# A minibinder for GrpE

The target is protein GrpE from a Candidatus Dojkabacteria bacterium.

Target sequence: MGDLKKKKQNIGVQQNDEKYEEMKKQIEELALSIHKVEDEKMVIQNQLVKALADYQNLQADMEKRQKVRFFQMKKSLCEEFMSVLDAMKLSLESEKTLKLDSKEKAWFEGVENIFAEFEKVLGGIGLEIYLPKKGDVFDSTIHDALATVEGGKAGEIMEVIQPGYRLDGTVIRDAKVLVSK

Starting binder: LEEIKRYLAEMARKSKNPRDAKLYRLLYEYFEQAEGDPELEEVAVKLFEMAFFLIPVRRERDRDRDR

Computed backbone of the complex, before any changes:
């Protein structure tokens, strides 16, 4: 009776020790597995952050390119109207120096109204038309000197050949002028 | 707006005059960019109306040069 009980207790103690060592091994394996998963998670998170940053940079680049294309399209569209706008603007400026009868005045008022409507509509897309005056100081940022002539102060505009145009604040065509020597 | 865009695309394809075809294409592109913005759409419609004025004027200038 005592020997069987002692033998049964020794088997029980030995089985508990084996179970303990097996559990300890499983805990260690799970800890390594958790660490591996945490490392993999960190790698994936870093890759996600990089991918999001690259996407945002690409999207910003695409928006910038779209703005440039839209500007160039607007510029091309405005250029289709320029020859008509040039003719109207110069005619209206030359009218200011003429002595006109009532019929001629009514005609030029009609042209002026049409030009104002064109200017208003194209202004809605960002176009600005400018015409320098005789006696203005030449400014190479907004004027293109086609030639020099005699008869005025050096560096002053003597004659205006074509208006200038700005689109969204950017000069798209310089005003064409003759400058005094 | 879709009706104007369809007309512009068709006229750009059909026009024999290359300057007119270019104008129709540019107007189409502007309408695409203006889509969804009521202020830009209003400007686009006015540009479309102005183009009908512009085309006859350019043809008259071309005829005068041939005289």
């Amino acid at each position: 009776m005592g020997d069987l009980k002692k033998k049964k207790q020794n088997i029980g103690v030995q089985q508990n020790d084996e179970k303990y060592e097996e559990m300890k091994k499983q805990i260690e394996e799970l800890a390594l597995s958790i660490h591996k998963v945490e490392d993999e998670k960190m790698v994936i998170q870093n890759q996600l952050v990089k991918a999001l940053a690259d996407y945002q940079n690409l999207q910003a680049d695409m928006e910038k390119r779209q703005k440039v294309r839209f500007f160039q399209m607007k510029k091309s569209l405005c250029e289709e109207f320029m020859s008509v706008l040039d003719a109207m603007k110069l005619s209206l400026e030359s009218e200011k120096t003429l002595k006109l009868d009532s019929k001629e005045k009514a005609w030029f008022e009609g042209v002026e109204n049409i030009f104002a409507e064109f200017e208003k509509v194209l202004g809605g897309i960002g176009l600005e038309i400018y015409l320098p005056k005789k006696g203005d100081v030449f400014d190479s940022t907004i004027h293109d000197a086609l030639a020099t002539v005699e008869g005025g102060k050096a560096g002053e505009i003597m004659e205006v050949i074509q208006p200038g145009y700005r689109l969204d604040g950017t000069v798209i065509r310089d005003a064409k002028v003759l400058v005094s020597k | 707006l879709e009706e104007i865009k369809r007309y512009l695309a068709e006229m750009a394809r059909k026009s024999k005059n290359p300057r007119d075809a270019k104008l129709y294409r540019l107007l189409y592109e502007y309408f695409e960019q203006a889509e969804g913005d009521p202020e830009l759409e209003e400007v686009a419609v006015k540009l479309f109306e102005m183009a009908f004025f512009l085309i006859p004027v350019r043809r008259e200038r071309d005829r005068d040069r041939d005289r």

Every structure and effect described here comes from computational prediction of the binding interface, not from measurement.

## Along the binder's second helix

We begin with two binder mutations, Lys22 to Asp and Glu29 to Tyr. Lys22 forms a salt bridge with the target's Glu80, and Glu29 rests on its Met73. Predicted affinity falls sharply, and no reliable complex emerges. Asp22 may repel Glu80, though the mutations cannot be judged separately.

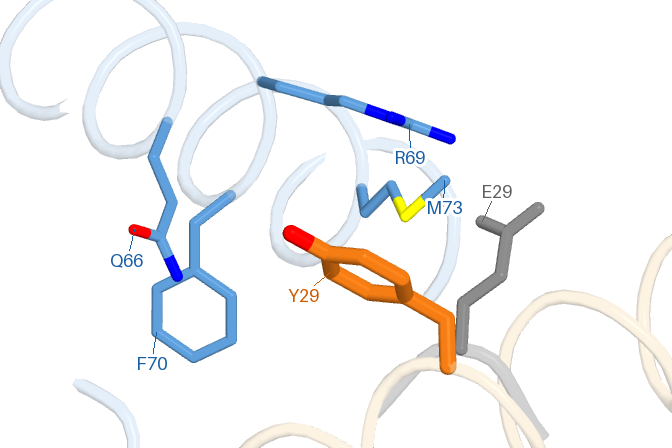
Glu29 to Tyr near Gln66, Arg69, Phe70 and Met73, with the old side chain gray, the new one orange and target residues blue. Dashes in these pictures mark polar contacts in a single prediction; a bond that most other predictions lack is treated as absent in the text.

Next, Leu23 to Glu joins Glu29 to Ser, changing side chains that touch the target's Glu80 and Met73, respectively. The predicted loss is large, and the binder's placement becomes uncertain. Putting an acid beside Glu80 is again a possible cause.

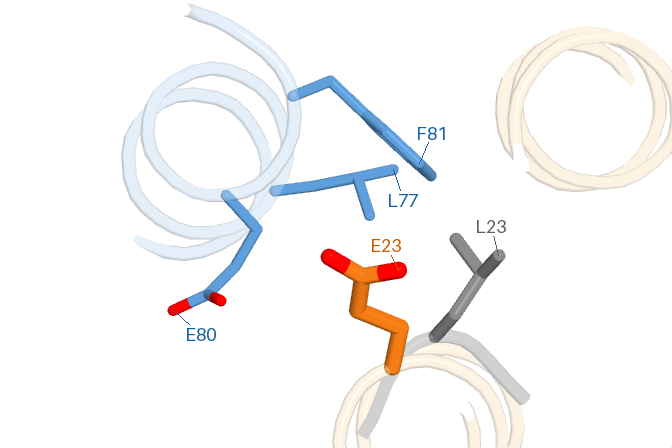
Leu23 to Glu near the target's Leu77, Glu80 and Phe81.

Now take Leu26 to Arg with Tyr30 to Arg. Leu26 covers the target's Ser76 and Leu77, while Tyr30 reaches Phe70, Met73, Lys74, Leu77 and Ile125. This variant is predicted to bind far worse, with no dependable pose. A mostly nonpolar surface probably offers little to the new charges.

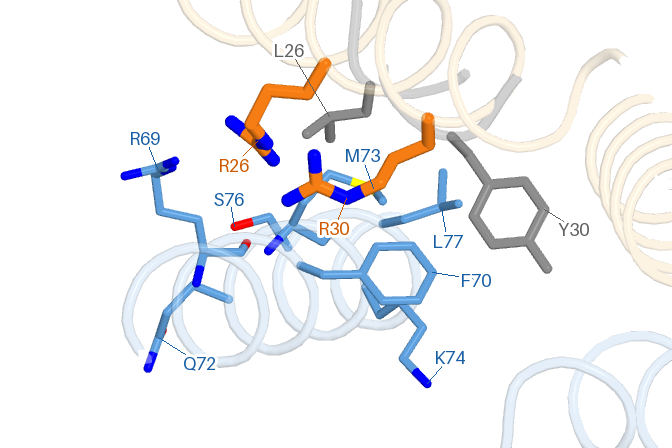
Leu26 to Arg and Tyr30 to Arg, overlaid on the earlier design's pose, near the target's Phe70, Met73, Lys74, Ser76 and Leu77.

Leu27 to Asn comes with Phe53 to Arg, over on the third helix. The original residues lie against the target's Leu77 and Phe118, respectively. Predicted binding is greatly reduced. The model cannot place this binder with confidence, plausibly because both hydrophobic partners would face polar groups. The starting design remains the current lead.

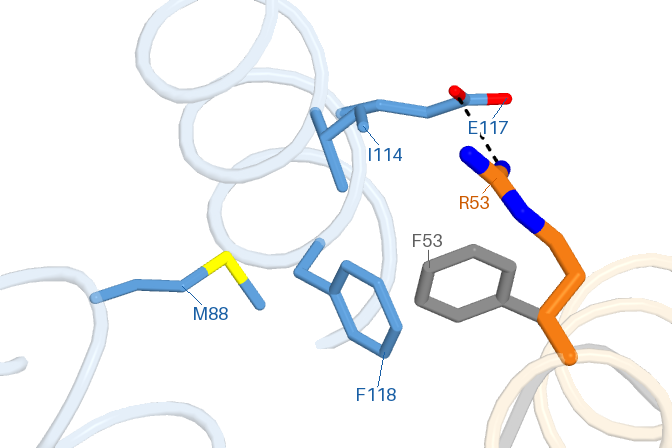
Phe53 to Arg near the target's Met88, Ile114, Glu117 and Phe118.

## The middle of the third helix

Consider Ala51 to Gly, at a binder position with no consistent target contact. The predicted effect is strongly negative, leaving no trustworthy complex. Contacts do not explain this, but glycine's flexibility may destabilize the helix.

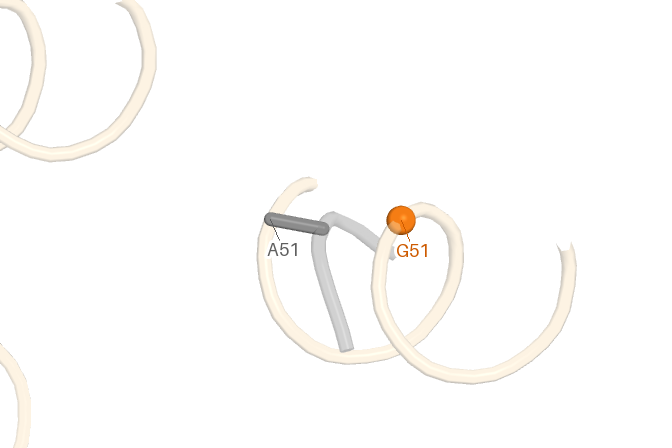
Ala51 to Gly, with no target residue close enough to draw.

Then we have Met50 to Leu and Phe53 to Val. Met50 sits among the target's Phe81, Phe118, Val121 and Leu122, and Phe53 also meets Phe118. Predicted affinity rises, making this the current lead. Leu50 keeps those partners except Leu122, and Val53 still touches Phe118. Compact hydrophobic groups may fit more comfortably here, but neither mutation can take sole credit.

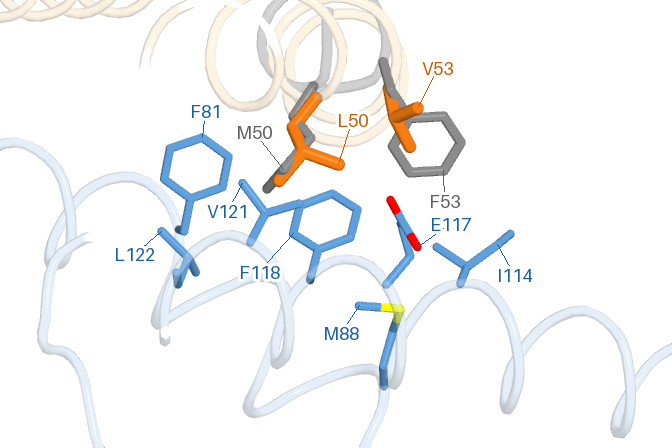
Met50 to Leu and Phe53 to Val near the target's Phe81, Phe118, Val121 and Leu122.

## Around the target's Glu80 and Val84

On that lead, we try Arg19 to Tyr and Lys22 to Arg. Arg19 only grazes the target's Glu80 and Ser83, whereas Lys22 lies against Glu80 and pairs with its charge. We see a large predicted loss and no convincing pose. Position 22 stays positive, so its shape may matter, or the cost may come from replacing Arg19.

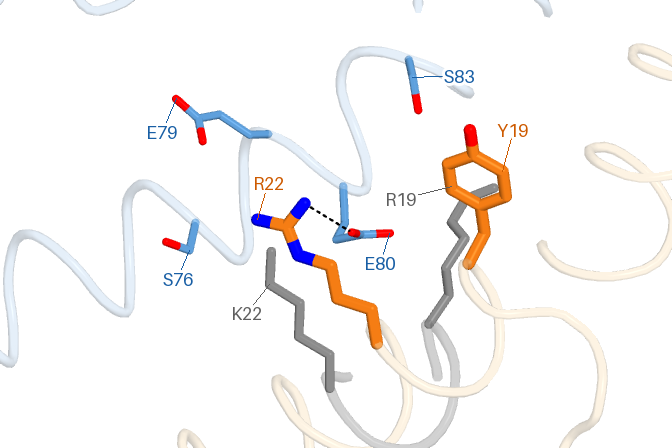
Arg19 to Tyr and Lys22 to Arg near the target's Ser76, Glu79, Glu80 and Ser83.

The next mutation is Leu54 to Glu, at a residue nestled against the target's Phe81 and Val84. Predicted affinity falls steeply, and the binding arrangement is unresolved. Burying a carboxylate on this greasy patch, close to Glu80, is probably costly.

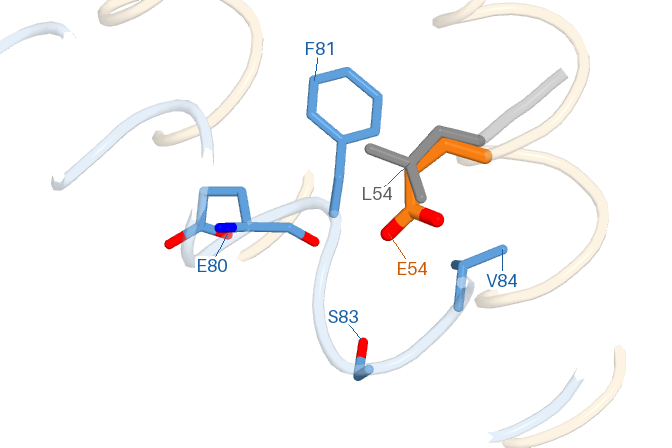
Leu54 to Glu near the target's Glu80, Phe81, Ser83 and Val84.

What about Val57 to Met? The binder's valine just brushes the target's Val84. Predicted binding is improved, and this variant becomes the current lead. Met57 settles against Val84 and extends to Met88, suggesting that its longer, flexible chain covers hydrophobic surface beyond valine's reach.

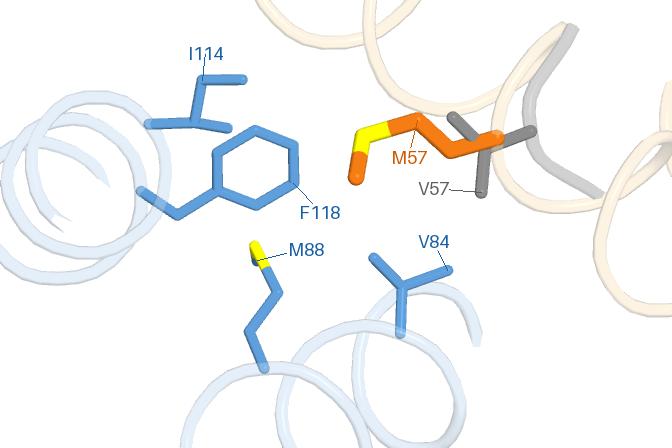
Val57 to Met near the target's Val84, Met88, Ile114 and Phe118.

## Toward the target's Phe70 and Ala87

We turn to Gln33 to Phe. The binder's glutamine hydrogen-bonds to the target's Gln66 and touches Phe70. Predicted binding is essentially unchanged, so the current lead stays. Phe33 keeps the Phe70 contact without the hydrogen bond; elsewhere, binder Glu29 gains contact with Met73 and Leu26 loses it with Glu80. These changes may roughly cancel.

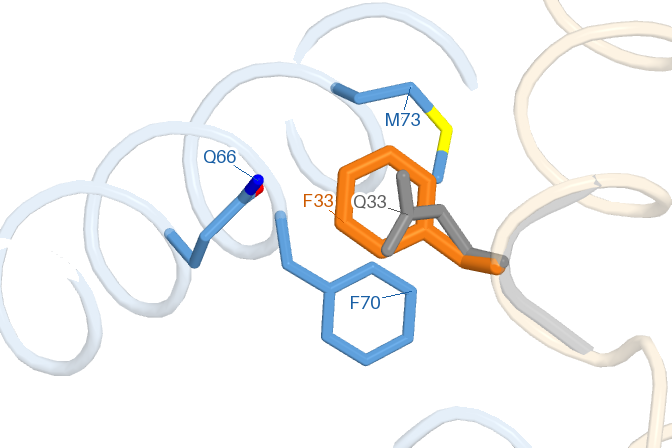
Gln33 to Phe near the target's Gln66, Phe70 and Met73.

Now Gln33 to Phe is paired with Arg61 to Leu. Gln33 starts with the same partners, and Arg61 skims the target's Ser83, Val84 and Ala87. The result is a predicted gain, and both mutations enter the current lead. Phe33 lies across Arg69, Phe70 and Met73, Leu61 covers Val84 and Ala87, and binder Arg58 adds a hydrogen bond to Glu80's backbone. Since Phe33 alone is neutral, the benefit probably comes from Leu61's nonpolar fit or from the combination.

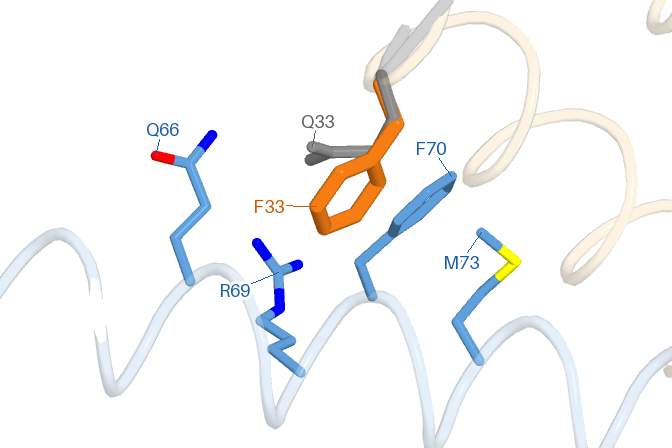
Gln33 to Phe near the target's Gln66, Arg69, Phe70 and Met73.

## Around the target's Val121

Next comes Leu50 to Tyr, where the binder's leucine meets the target's Phe81, Phe118 and Val121. The variant is predicted to bind much worse. Tyr50 trades Phe81 for Glu117, while binder Tyr30, Val53 and Leu54 lose Leu77, Phe118 and Val84, respectively. The bulky ring seems to unsettle the packing, and new contacts from binder Arg19 to Glu80 and Leu23 to Phe81 do not compensate.

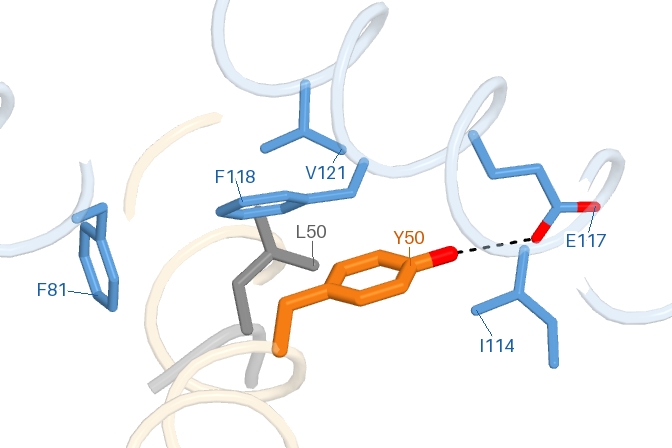
Leu50 to Tyr near the target's Phe81, Glu117, Phe118 and Val121.

Lys46 to Glu reverses the charge of a binder residue leaning on the target's Val121. The predicted effect is negligible, and we keep the lysine. Glu46 also touches Val121, so this contact likely depends more on the side chain's carbon stem than on its charge.

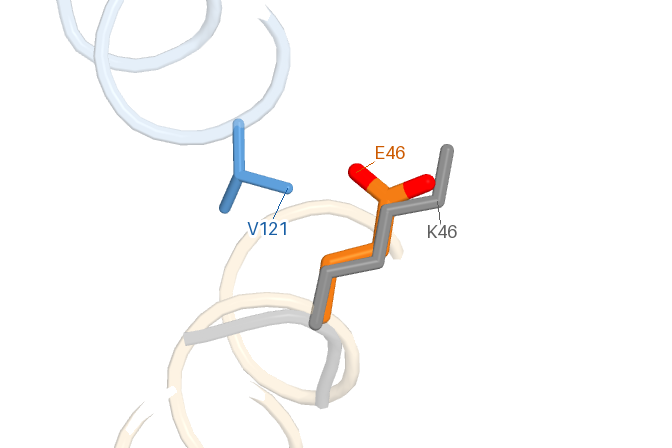
Lys46 to Glu beside the target's Val121.

Here we combine Val43 to Gln with Leu50 to Ile. Val43 makes only glancing contact with the target's Val121, Gly124 and Ile125; Leu50 occupies the patch we just saw. Predicted affinity holds about level, and neither mutation is kept. Gln43 hydrogen-bonds to Gly124's backbone and, like binder Leu47, now meets Ile125. Ile50 adds Leu122 to leucine's partners. The contacts do not explain why these additions bring no benefit.

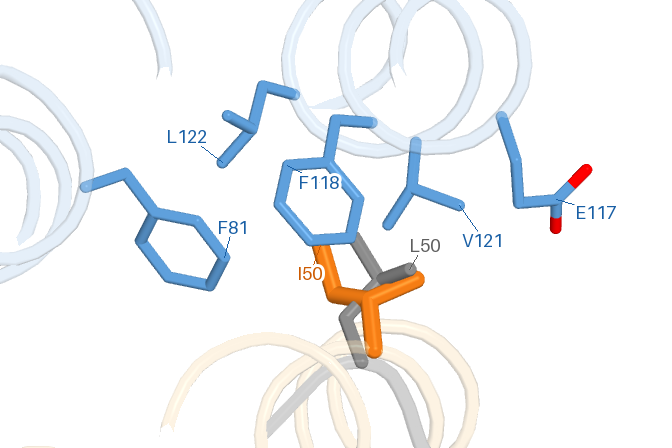
Leu50 to Ile near the target's Phe81, Phe118, Val121 and Leu122.

## The target's Glu80, seen from the third helix

Take Arg58 to Leu. The binder's arginine forms a salt bridge with the target's Glu80, hydrogen-bonds to its backbone and lies along Val84. Predicted binding is sharply reduced. Leu58 retains only Val84, and binder Leu50 loses Phe81. Arginine's polar tip probably anchors the helix in a way hydrophobic contact cannot replace.

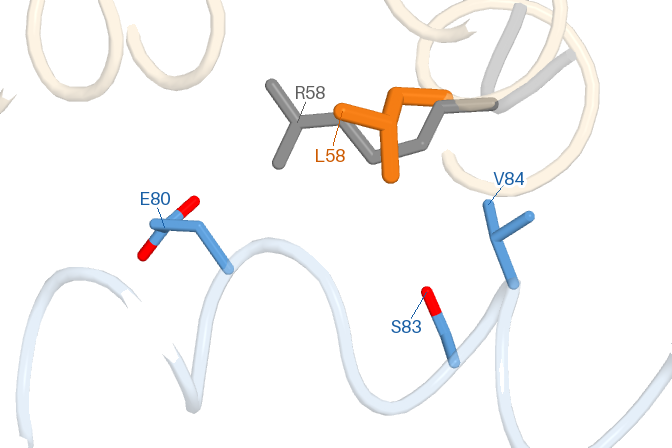
Arg58 to Leu near the target's Glu80, Ser83 and Val84.

## What this surface of GrpE wants

The best design carries Gln33 to Phe, Met50 to Leu, Phe53 to Val, Val57 to Met and Arg61 to Leu. It is predicted to bind far better than the start, with a confidently modelled interface.

Final binder: LEEIKRYLAEMARKSKNPRDAKLYRLLYEYFEFAEGDPELEEVAVKLFELAFVLIPMRRELDRDRDR

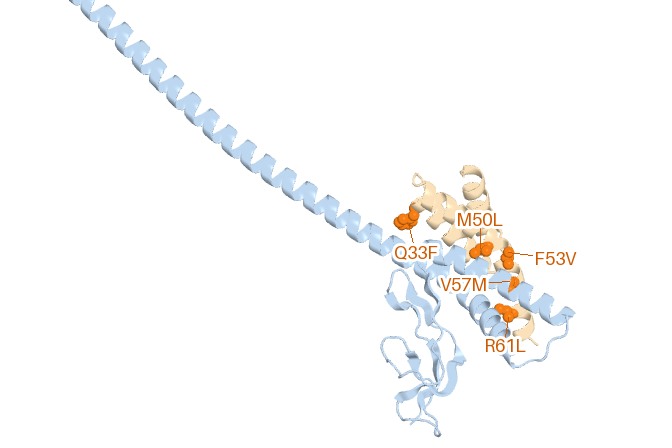
The final complex, with the target pale blue, the binder pale orange and side chains that differ from the start as orange spheres.

The predictions favor a broad hydrophobic face. On the binder's second helix, Leu26, Leu27, Tyr30 and Phe33 cover the target's surface from Phe70 to Leu77. On the third, medium-sized aliphatic residues at 50, 53 and 54 suit the patch around Phe81 and Phe118, while Met57 and Leu61 extend coverage to Val84, Ala87 and Met88.

They also favor positive charge beside the target's Glu80, most clearly from binder Arg58 and probably from Lys22, whereas position 46 tolerates either charge. They argue against acids near Glu80, charged groups on the central hydrophobic patches, tyrosine's bulk at 50 and glycine at 51.